The target was NADH dehydrogenase [ubiquinone] 1 beta subcomplex subunit 7.

Target sequence: MAAEGTSKPMIATREEMVEAKVPLAYRDQCAHLLIPLNKCRQAEKYLPWKCEDERHTYEKCEYELVMERMLQMQKLKQSNKQPQQQIPLIPKTANA

Starting minibinder sequence: MKLILKNKKGEEEEREMSEYPRDYAIALMVISAQKSLEEAIEKYKLIAKDLKQFRDENPEDVAEVLFNLLKNGEMKFRIVN

Here is the predicted structure of the unmutated complex.
């Protein structure tokens, strides 16, 4: 589950995530924000309109993680397409 | 569905649940149908990953909290026509 290609560090420790019963799929660089969110949800009876500040903070972290990954993928595609010598200096040699 | 909750003062508060908390309503209907906490956990775990609201939660914790609220009368719901 490590988010390769991002600059965000893992902040929550394995022990913290196990203690908080974080599902394995959600043990990423944003888990330290998921833990207080889930504590809030439990205290608020899991009501969907509760804990909005905690949810927004967690969702912002996850959005930033996805966006950084997408930007790194875009940079990789652009470096492969750098046209250092893909434009012929001699016009129309073979085909026109 | 209408959700009825008791606050700490024992007063009941009612809220309409028909639009946004579909996953919450499903969880309540599954959990409330069970006679014991053990059955509620077993049945809820079968569907928990399909509920967007709860898939980042521990399903045993969700089932335990909701089951106890329903059994203790701190939470009620009813289906409205």
């Amino acid at each position: 589950m490590a988010a390769e290609g991002t600059s965000k560090p893992m902040i929550a420790t394995r022990e913290e995530m196990v203690e908080a019963k974080v599902p394995l799929a959600y043990r990423d660089q944003c888990a330290h924000l998921l833990i207080p969110l889930n504590k809030c949800r439990q205290a608020e009876k899991y009501l969907p309109w509760k804990c909005e500040d905690e949810r927004h903070t967690y969702e912002k972290c996850e959005y930033e993680l996805v966006m950084e990954r997408m930007l790194q993928m875009q940079k990789l595609k652009q470096s492969n397409k750098q046209p250092q010598q893909q434009i012929p200096l001699i016009p129309k040699t073979a085909n026109a | 569905m209408k959700l009825i909750l008791k606050n700490k003062k024992g007063e009941e508060e009612e809220r309409e649940m028909s639009e946004y908390p579909r996953d919450y309503a499903i969880a309540l209907m599954v959990i409330s149908a069970q006679k014991s906490l053990e059955e509620a956990i077993e049945k809820y775990k079968l569907i928990a990953k399909d509920l967007k609201q709860f898939r980042d939660e521990n399903p045993e914790d969700v089932a335990e909290v909701l089951f106890n609220l329903l059994k203790n009368g701190e939470m009620k719901f009813r289906i409205v026509n």

All structures and binding outcomes described here came from computer prediction, and none was measured.

## Candidate 1: Asp56Lys

Predicted binding was reduced by Asp56Lys, so the starting sequence remained the working design. Asp56, in a binder loop, had rested against target Tyr26 and Leu34, made a backbone hydrogen bond to target Asn38 and formed a salt bridge with target Arg41. The lysine variant could not be placed on the target with confidence. A likely cause was the long, positive side chain introduced beside an arginine.

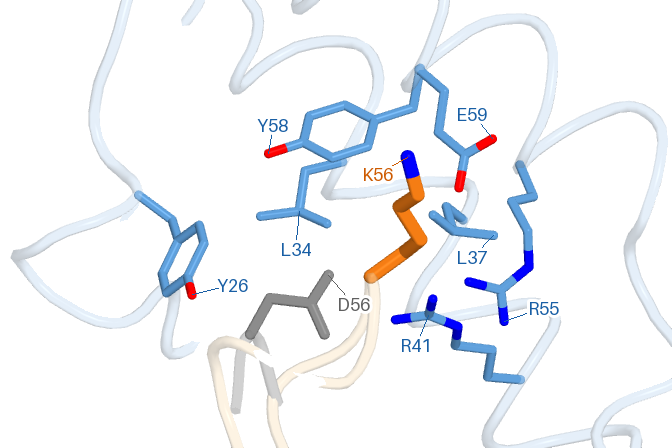
Asp56Lys laid onto the earlier pose, with the old side chain gray, the new one orange and target residues, including Tyr26, Leu34 and Arg41, blue. Dashes in these pictures mark polar contacts in a single prediction; only those that persist from model to model count as bonds in the text.

## Candidate 2: Tyr24Ile

Tyr24Ile, in the binder's first helix, came out behind in the prediction. The tyrosine had hydrogen bonded to the backbone of target Lys45 while lying against Tyr46, Leu47 and Pro48 in the same target loop. No reliable pose emerged with isoleucine, which is hydrophobic but offers neither a flat ring nor a hydroxyl.

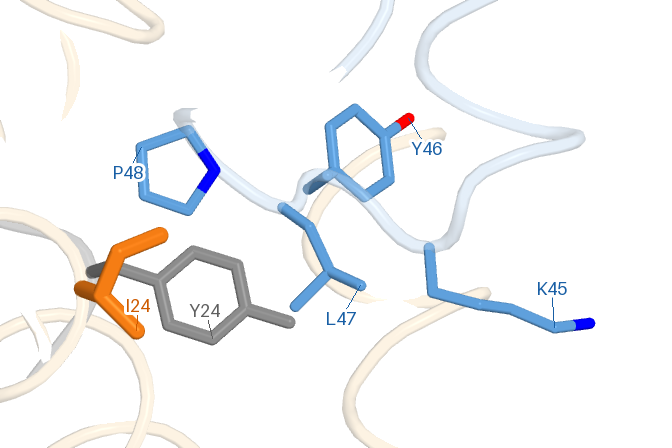
Tyr24Ile beside target Lys45, Tyr46, Leu47 and Pro48.

## Candidate 3: Val62Phe

With Val62Phe, the design was expected to be a weaker binder. Val62, in the third helix, was one of several binder side chains gathered around target Tyr46. The variant's placement was uncertain, but a phenyl ring may have been too large for a space already shared by so many neighbors.

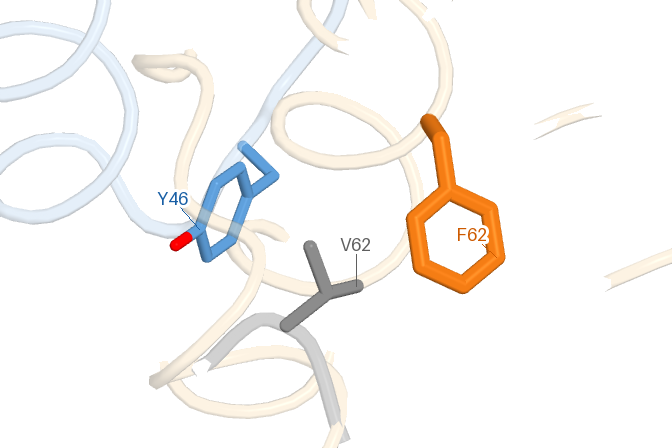
Val62Phe laid onto the earlier pose, next to target Tyr46.

## Candidate 4: Asn58Glu

The loop edit Asn58Glu reduced predicted binding. Binder Asn58 had touched target Lys21, and although glutamate can pair with lysine, the variant gave no dependable complex. That lysine already had a salt bridge with binder Asp61, so a second acid may have added little, but the contacts did not establish why it hurt.

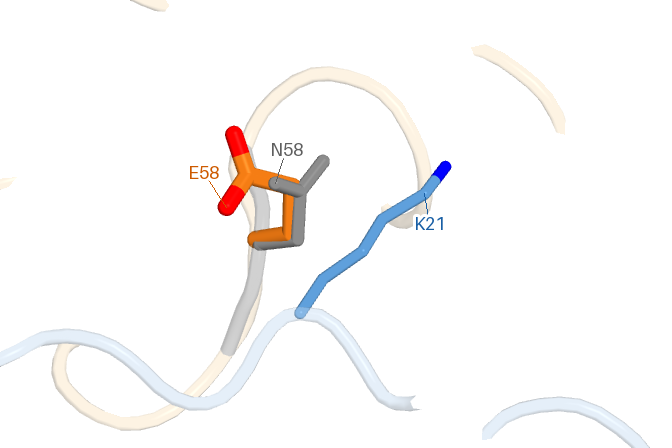
Asn58Glu with target Lys21.

## Candidate 5: Tyr24Asp

Tyr24Asp fell behind the working design in the prediction, and its binding geometry was left unresolved. Aspartate is too short to cover target Tyr46, Leu47 and Pro48 as the ring had, and its carboxylate cannot donate a hydrogen bond. Polarity alone appeared to be no substitute for tyrosine.

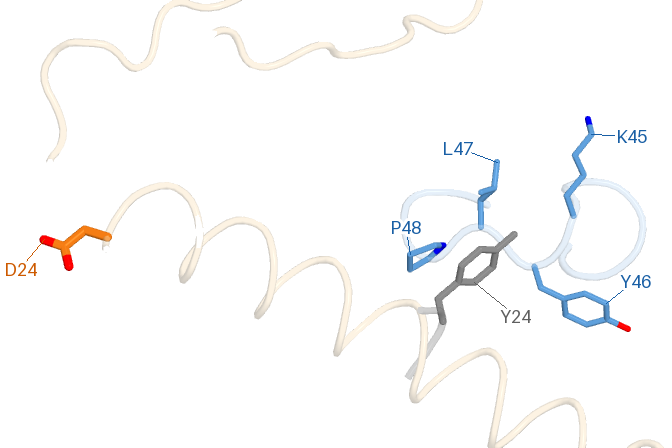
Tyr24Asp overlaid on the earlier pose, with target Lys45 through Pro48.

## Candidate 6: Leu5Pro

Leu5Pro was expected to give a weaker binder. Leu5, on the binder's first strand, had made a hydrophobic contact with target Leu47, whereas the proline variant had no trustworthy pose. Proline lacks a backbone NH and restricts the chain's geometry, so it may have disturbed the strand as well as that contact.

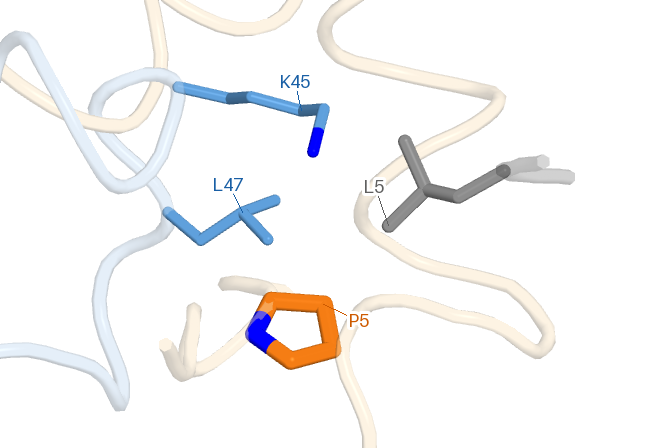
Leu5Pro laid onto the earlier pose, near target Lys45 and Leu47.

## Candidate 7: Tyr24Leu

Predicted binding dropped with Tyr24Leu, and no convincing arrangement on the target was found. Leucine suits a helix, but it could not supply the tyrosine's hydrogen bond to the backbone of target Lys45. Together with the isoleucine and aspartate results, this suggested that the site favored a ring, a hydroxyl or both. These edits did not separate the two.

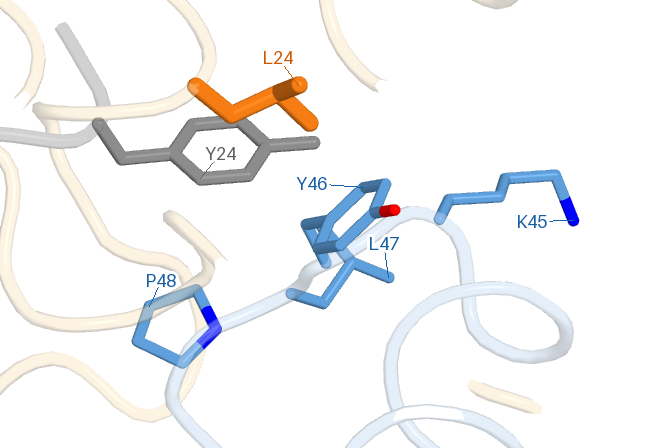
Tyr24Leu superimposed on the earlier pose, alongside target Lys45, Tyr46, Leu47 and Pro48.

## Candidate 8: Leu66Ala

The prediction put Leu66Ala behind the working design. Leu66 had reached from the binder's third helix to target Tyr46, and with alanine there the complex became uncertain. Trimming the side chain to a methyl group probably left a gap, either at the interface or within the binder.

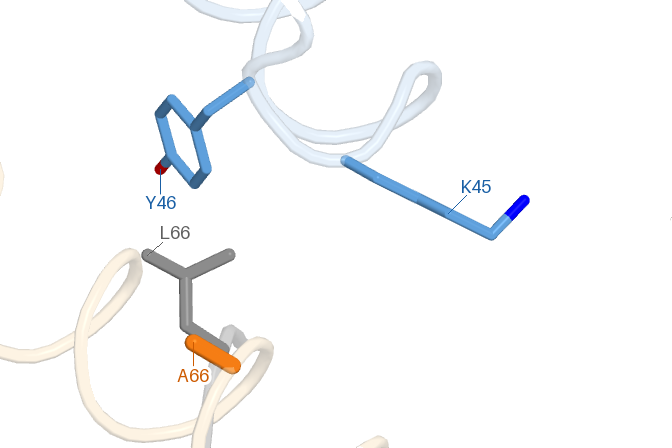
Leu66Ala laid onto the earlier pose, with target Lys45 and Tyr46.

## Candidate 9: Glu57Gln

Glu57Gln improved predicted binding and was carried into the working design. In the binder loop, glutamate had contacted target Asn38 and Tyr46 and formed a salt bridge with target Arg41. Glutamine gave up the salt bridge but stayed against all three residues, and binder Gln53 gained a contact with target Pro48.

A salt bridge does not always repay the cost of taking a charge out of water. A neutral side chain of similar shape may simply have been easier to accommodate beside the target's aromatic ring.

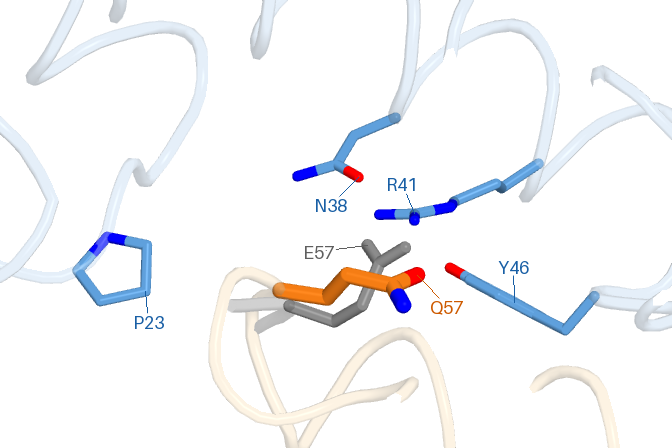
Glu57Gln among target Pro23, Asn38, Arg41 and Tyr46.

## Candidate 10: Leu3Gly

Added to the new working design, Leu3Gly reduced predicted binding. Leu3, on the binder's first strand, had only grazed target Leu47 and Trp49, yet the glycine variant could not be positioned reliably. With so little direct contact to lose, a loosened strand or poorer internal packing seemed the more plausible explanation.

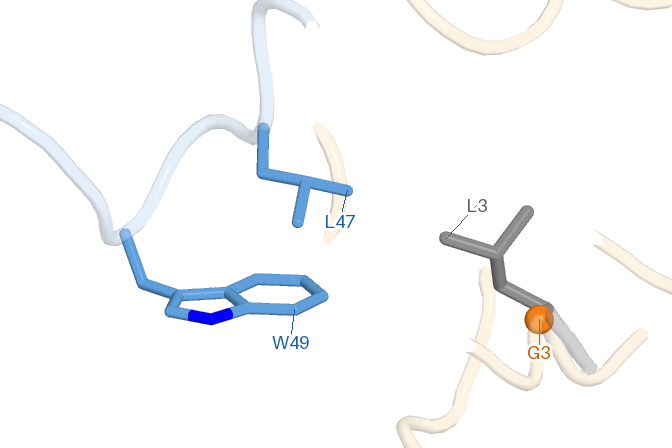
Leu3Gly near target Leu47 and Trp49.

## Candidate 11: Asp56Ser

Asp56Ser left predicted binding essentially unchanged, and the working design kept its aspartate. Serine preserved the contacts with target Tyr26 and Leu34 and the backbone hydrogen bond to target Asn38. It also replaced the salt bridge to target Arg41 with a hydrogen bond. Read alongside the lysine result, this implied that a negative charge was dispensable here, provided the side chain was small and could pair with the arginine.

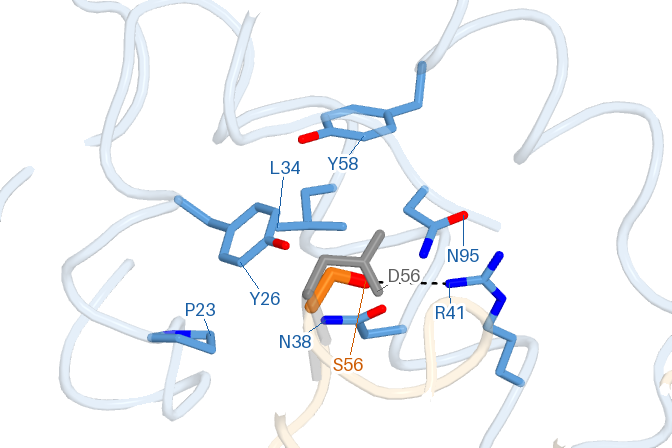
Asp56Ser with nearby target residues, including Tyr26, Leu34, Asn38 and Arg41.

## Candidate 12: Asn58Trp

Asn58Trp came out far behind in the prediction. The small amide beside target Lys21 became a bulky indole, and no clear binding mode remained. Both glutamate and tryptophan had now fared worse, so the binder loop may have depended on asparagine's compact size or on the backbone shapes it readily adopts.

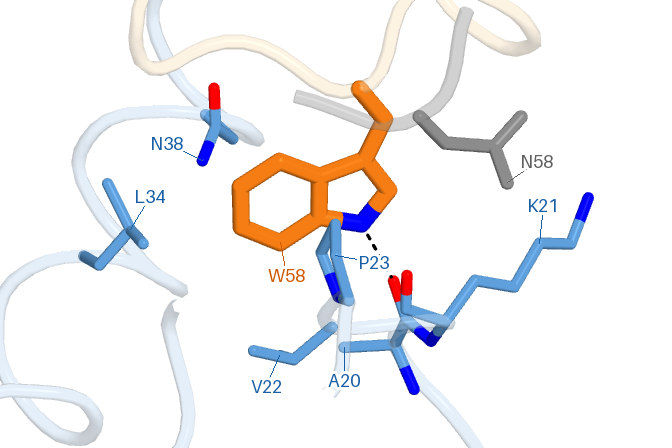
Asn58Trp with target residues including Lys21, Pro23, Leu34 and Asn38.

## Candidate 13: Leu3Trp

The Leu3Trp variant was expected to be a weaker binder. Where leucine had brushed target Leu47 and Trp49, the larger tryptophan made no consistent target contact. Binder Met17 lost its contact with target Trp49, although binder Val65 gained one with target Lys45. Since both removing and enlarging this side chain were unfavorable, leucine probably served the fit of the binder's own strand.

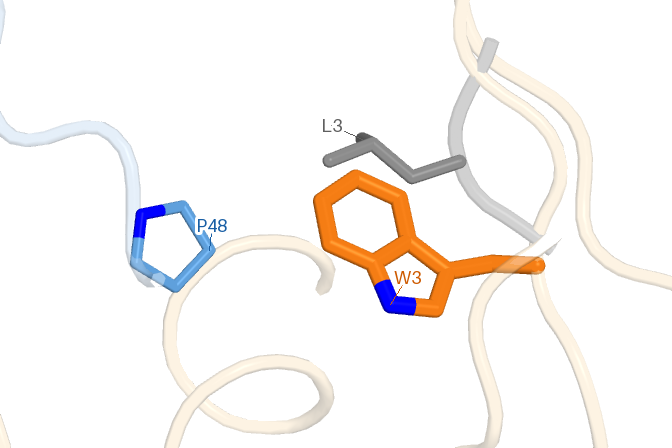
Leu3Trp near target Pro48, with the old binder laid onto the new pose.

## Candidate 14: Leu5Glu

Predicted binding was reduced with Leu5Glu. The leucine's contact with target Leu47 gave way to glancing contacts with target Lys45 and Leu47. Elsewhere, binder Lys6 gained a backbone hydrogen bond to target Lys45, binder Lys8 a salt bridge with target Glu44, and binder Tyr20 a contact with target Leu47. Meanwhile, binder Met17 parted from target Trp49, and binder Gln57 from target Asn38.

The new polar interactions apparently did not make up for the losses. As with proline, the result was consistent with a need for a hydrophobic residue that suits a strand.

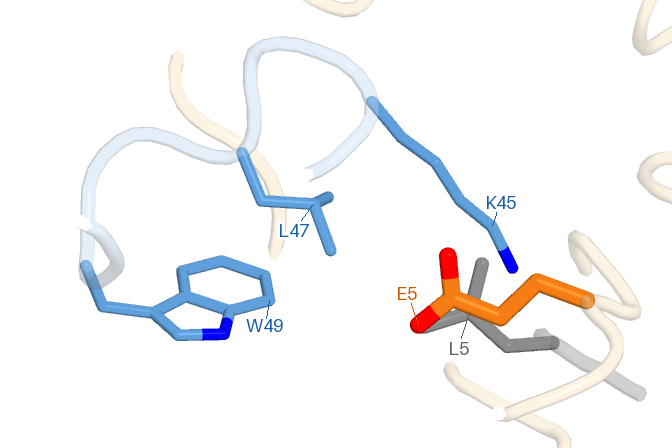
Leu5Glu beside target Lys45, Leu47 and Trp49.

## Candidate 15: Met75Asp

Met75Asp trailed the working design in the prediction. This binder loop methionine had lain against target Lys45, but aspartate held no stable target contact despite its complementary charge. It may have been the lysine's hydrocarbon stem that suited the longer, nonpolar side chain.

The rest of the interface shifted too. Binder Tyr20 met target Trp49 as binder Met17 left it, binder Gln53 gained a backbone hydrogen bond to target Arg41, and binder Gln57 hydrogen bonded to target Asn38.

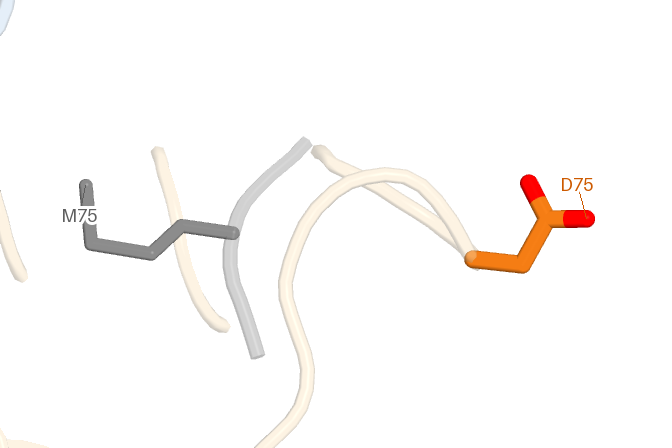
Met75Asp with the old binder laid onto the new pose and no target residue close enough to be drawn.

## Candidate 16: Gln57Met

With Gln57Met, the design was expected to be a much stronger binder, and it became the working design. Glutamine had touched target Asn38, Arg41 and Tyr46, and methionine kept the latter two. Binder Leu5 gained a contact with target Trp49, as did binder Val65 with target Lys45. Binder Gln53 lost both its hydrogen bond to the backbone of target Tyr46 and its contact with target Pro48, and binder Phe54 came away from target Tyr46.

From glutamate to glutamine to methionine, predicted binding rose as polarity fell. A flexible, nonpolar side chain plausibly fitted best between the tyrosine ring and the arginine, though the surrounding rearrangement may also have contributed.

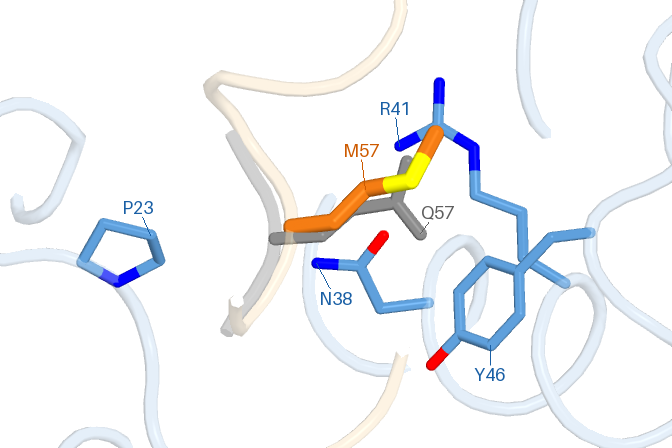
Gln57Met among target Pro23, Asn38, Arg41 and Tyr46.

## Candidate 17: Arg55His

Arg55His, in the binder loop, reduced predicted binding. Arginine had both leaned against target Tyr26 and hydrogen bonded to it, while histidine kept only the packing. The shorter side chain probably lacked the reach or geometry to do both.

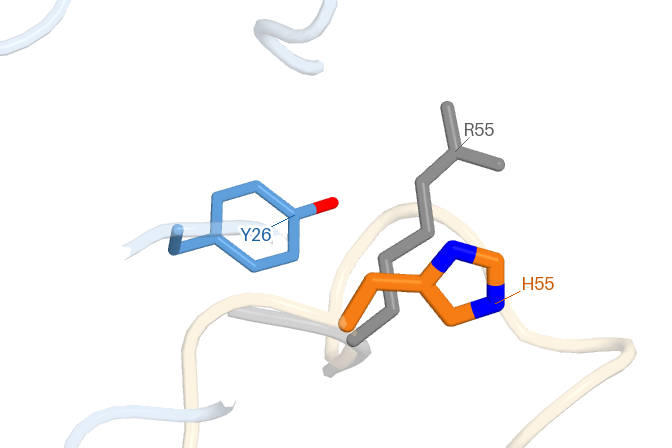
Binder Arg55His next to target Tyr26.

## Candidate 18: Leu66Val

The prediction placed Leu66Val far behind. In this working design, binder Leu66 only skimmed target Lys45, and valine made no lasting target contact, a difference too small to explain the result. Because alanine had also been unfavorable, leucine may have been supporting the third helix from within the binder. Valine is both shorter and less suited to a helix.

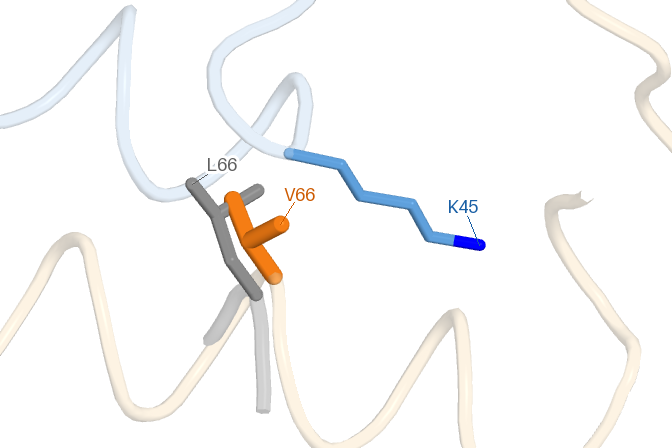
Leu66Val near target Lys45.

## Candidate 19: Pro21Val

Pro21Val came out ahead in the prediction and was kept. Binder Pro21, in the first helix, had touched target Pro48 in the starting design but by now had no persistent target contact. Valine reached both Pro48 and Trp49 of the target, and binder Glu13 gained a hydrogen bond to that tryptophan. Better hydrophobic coverage of this loop was the likely benefit, although removing proline may also have let the helix adjust.

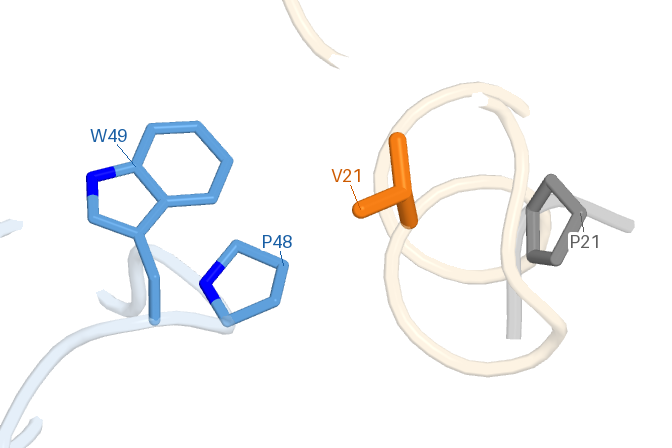
Pro21Val beside target Pro48 and Trp49.

## The final design

The best design overall was candidate 19, carrying Pro21Val and Glu57Met, the latter reached by way of glutamine. It was expected to be a much stronger binder than the start, and its interface was predicted with confidence.

Final sequence: MKLILKNKKGEEEEREMSEYVRDYAIALMVISAQKSLEEAIEKYKLIAKDLKQFRDMNPEDVAEVLFNLLKNGEMKFRIVN

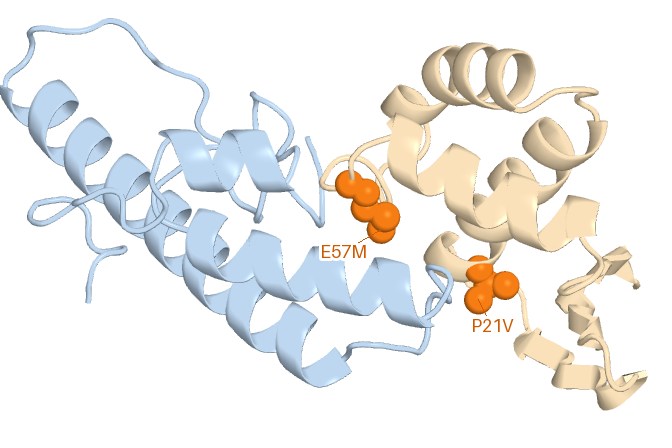
The whole final complex, with the target pale blue, the binder pale orange and the side chains that differ from the start as orange spheres.

## What the predictions favored

The predictions favored a largely nonpolar surface fitted around the target loop from Lys45 to Trp49. On the binder, that meant tyrosine at 24 to lie along the loop and hydrogen bond to its backbone, methionine at 57 against target Arg41 and Tyr46, and a compact valine at 62 beside the same tyrosine. Binder Val21 and Leu5 covered the end near target Trp49, while binder Met75 and Leu69 lay against target Lys45.

Polar residues were favored along the neighboring patch. Binder position 56 accepted aspartate or serine as a small partner for target Arg41, binder Arg55 suited target Tyr26, and binder Asn58 was preferred beside target Lys21, which paired with binder Asp61. Leucines at binder positions 3 and 66 were worth keeping despite little direct contact, probably for structural support.

The predictions argued against replacing binder Tyr24 with an aliphatic or acidic residue, placing lysine at 56, putting large aromatics at 3, 58 or 62, shortening Leu66, or introducing glycine at 3 or proline at 5. They also disfavored acids at binder positions 5, 57, 58 and 75, even with a target lysine or arginine close by.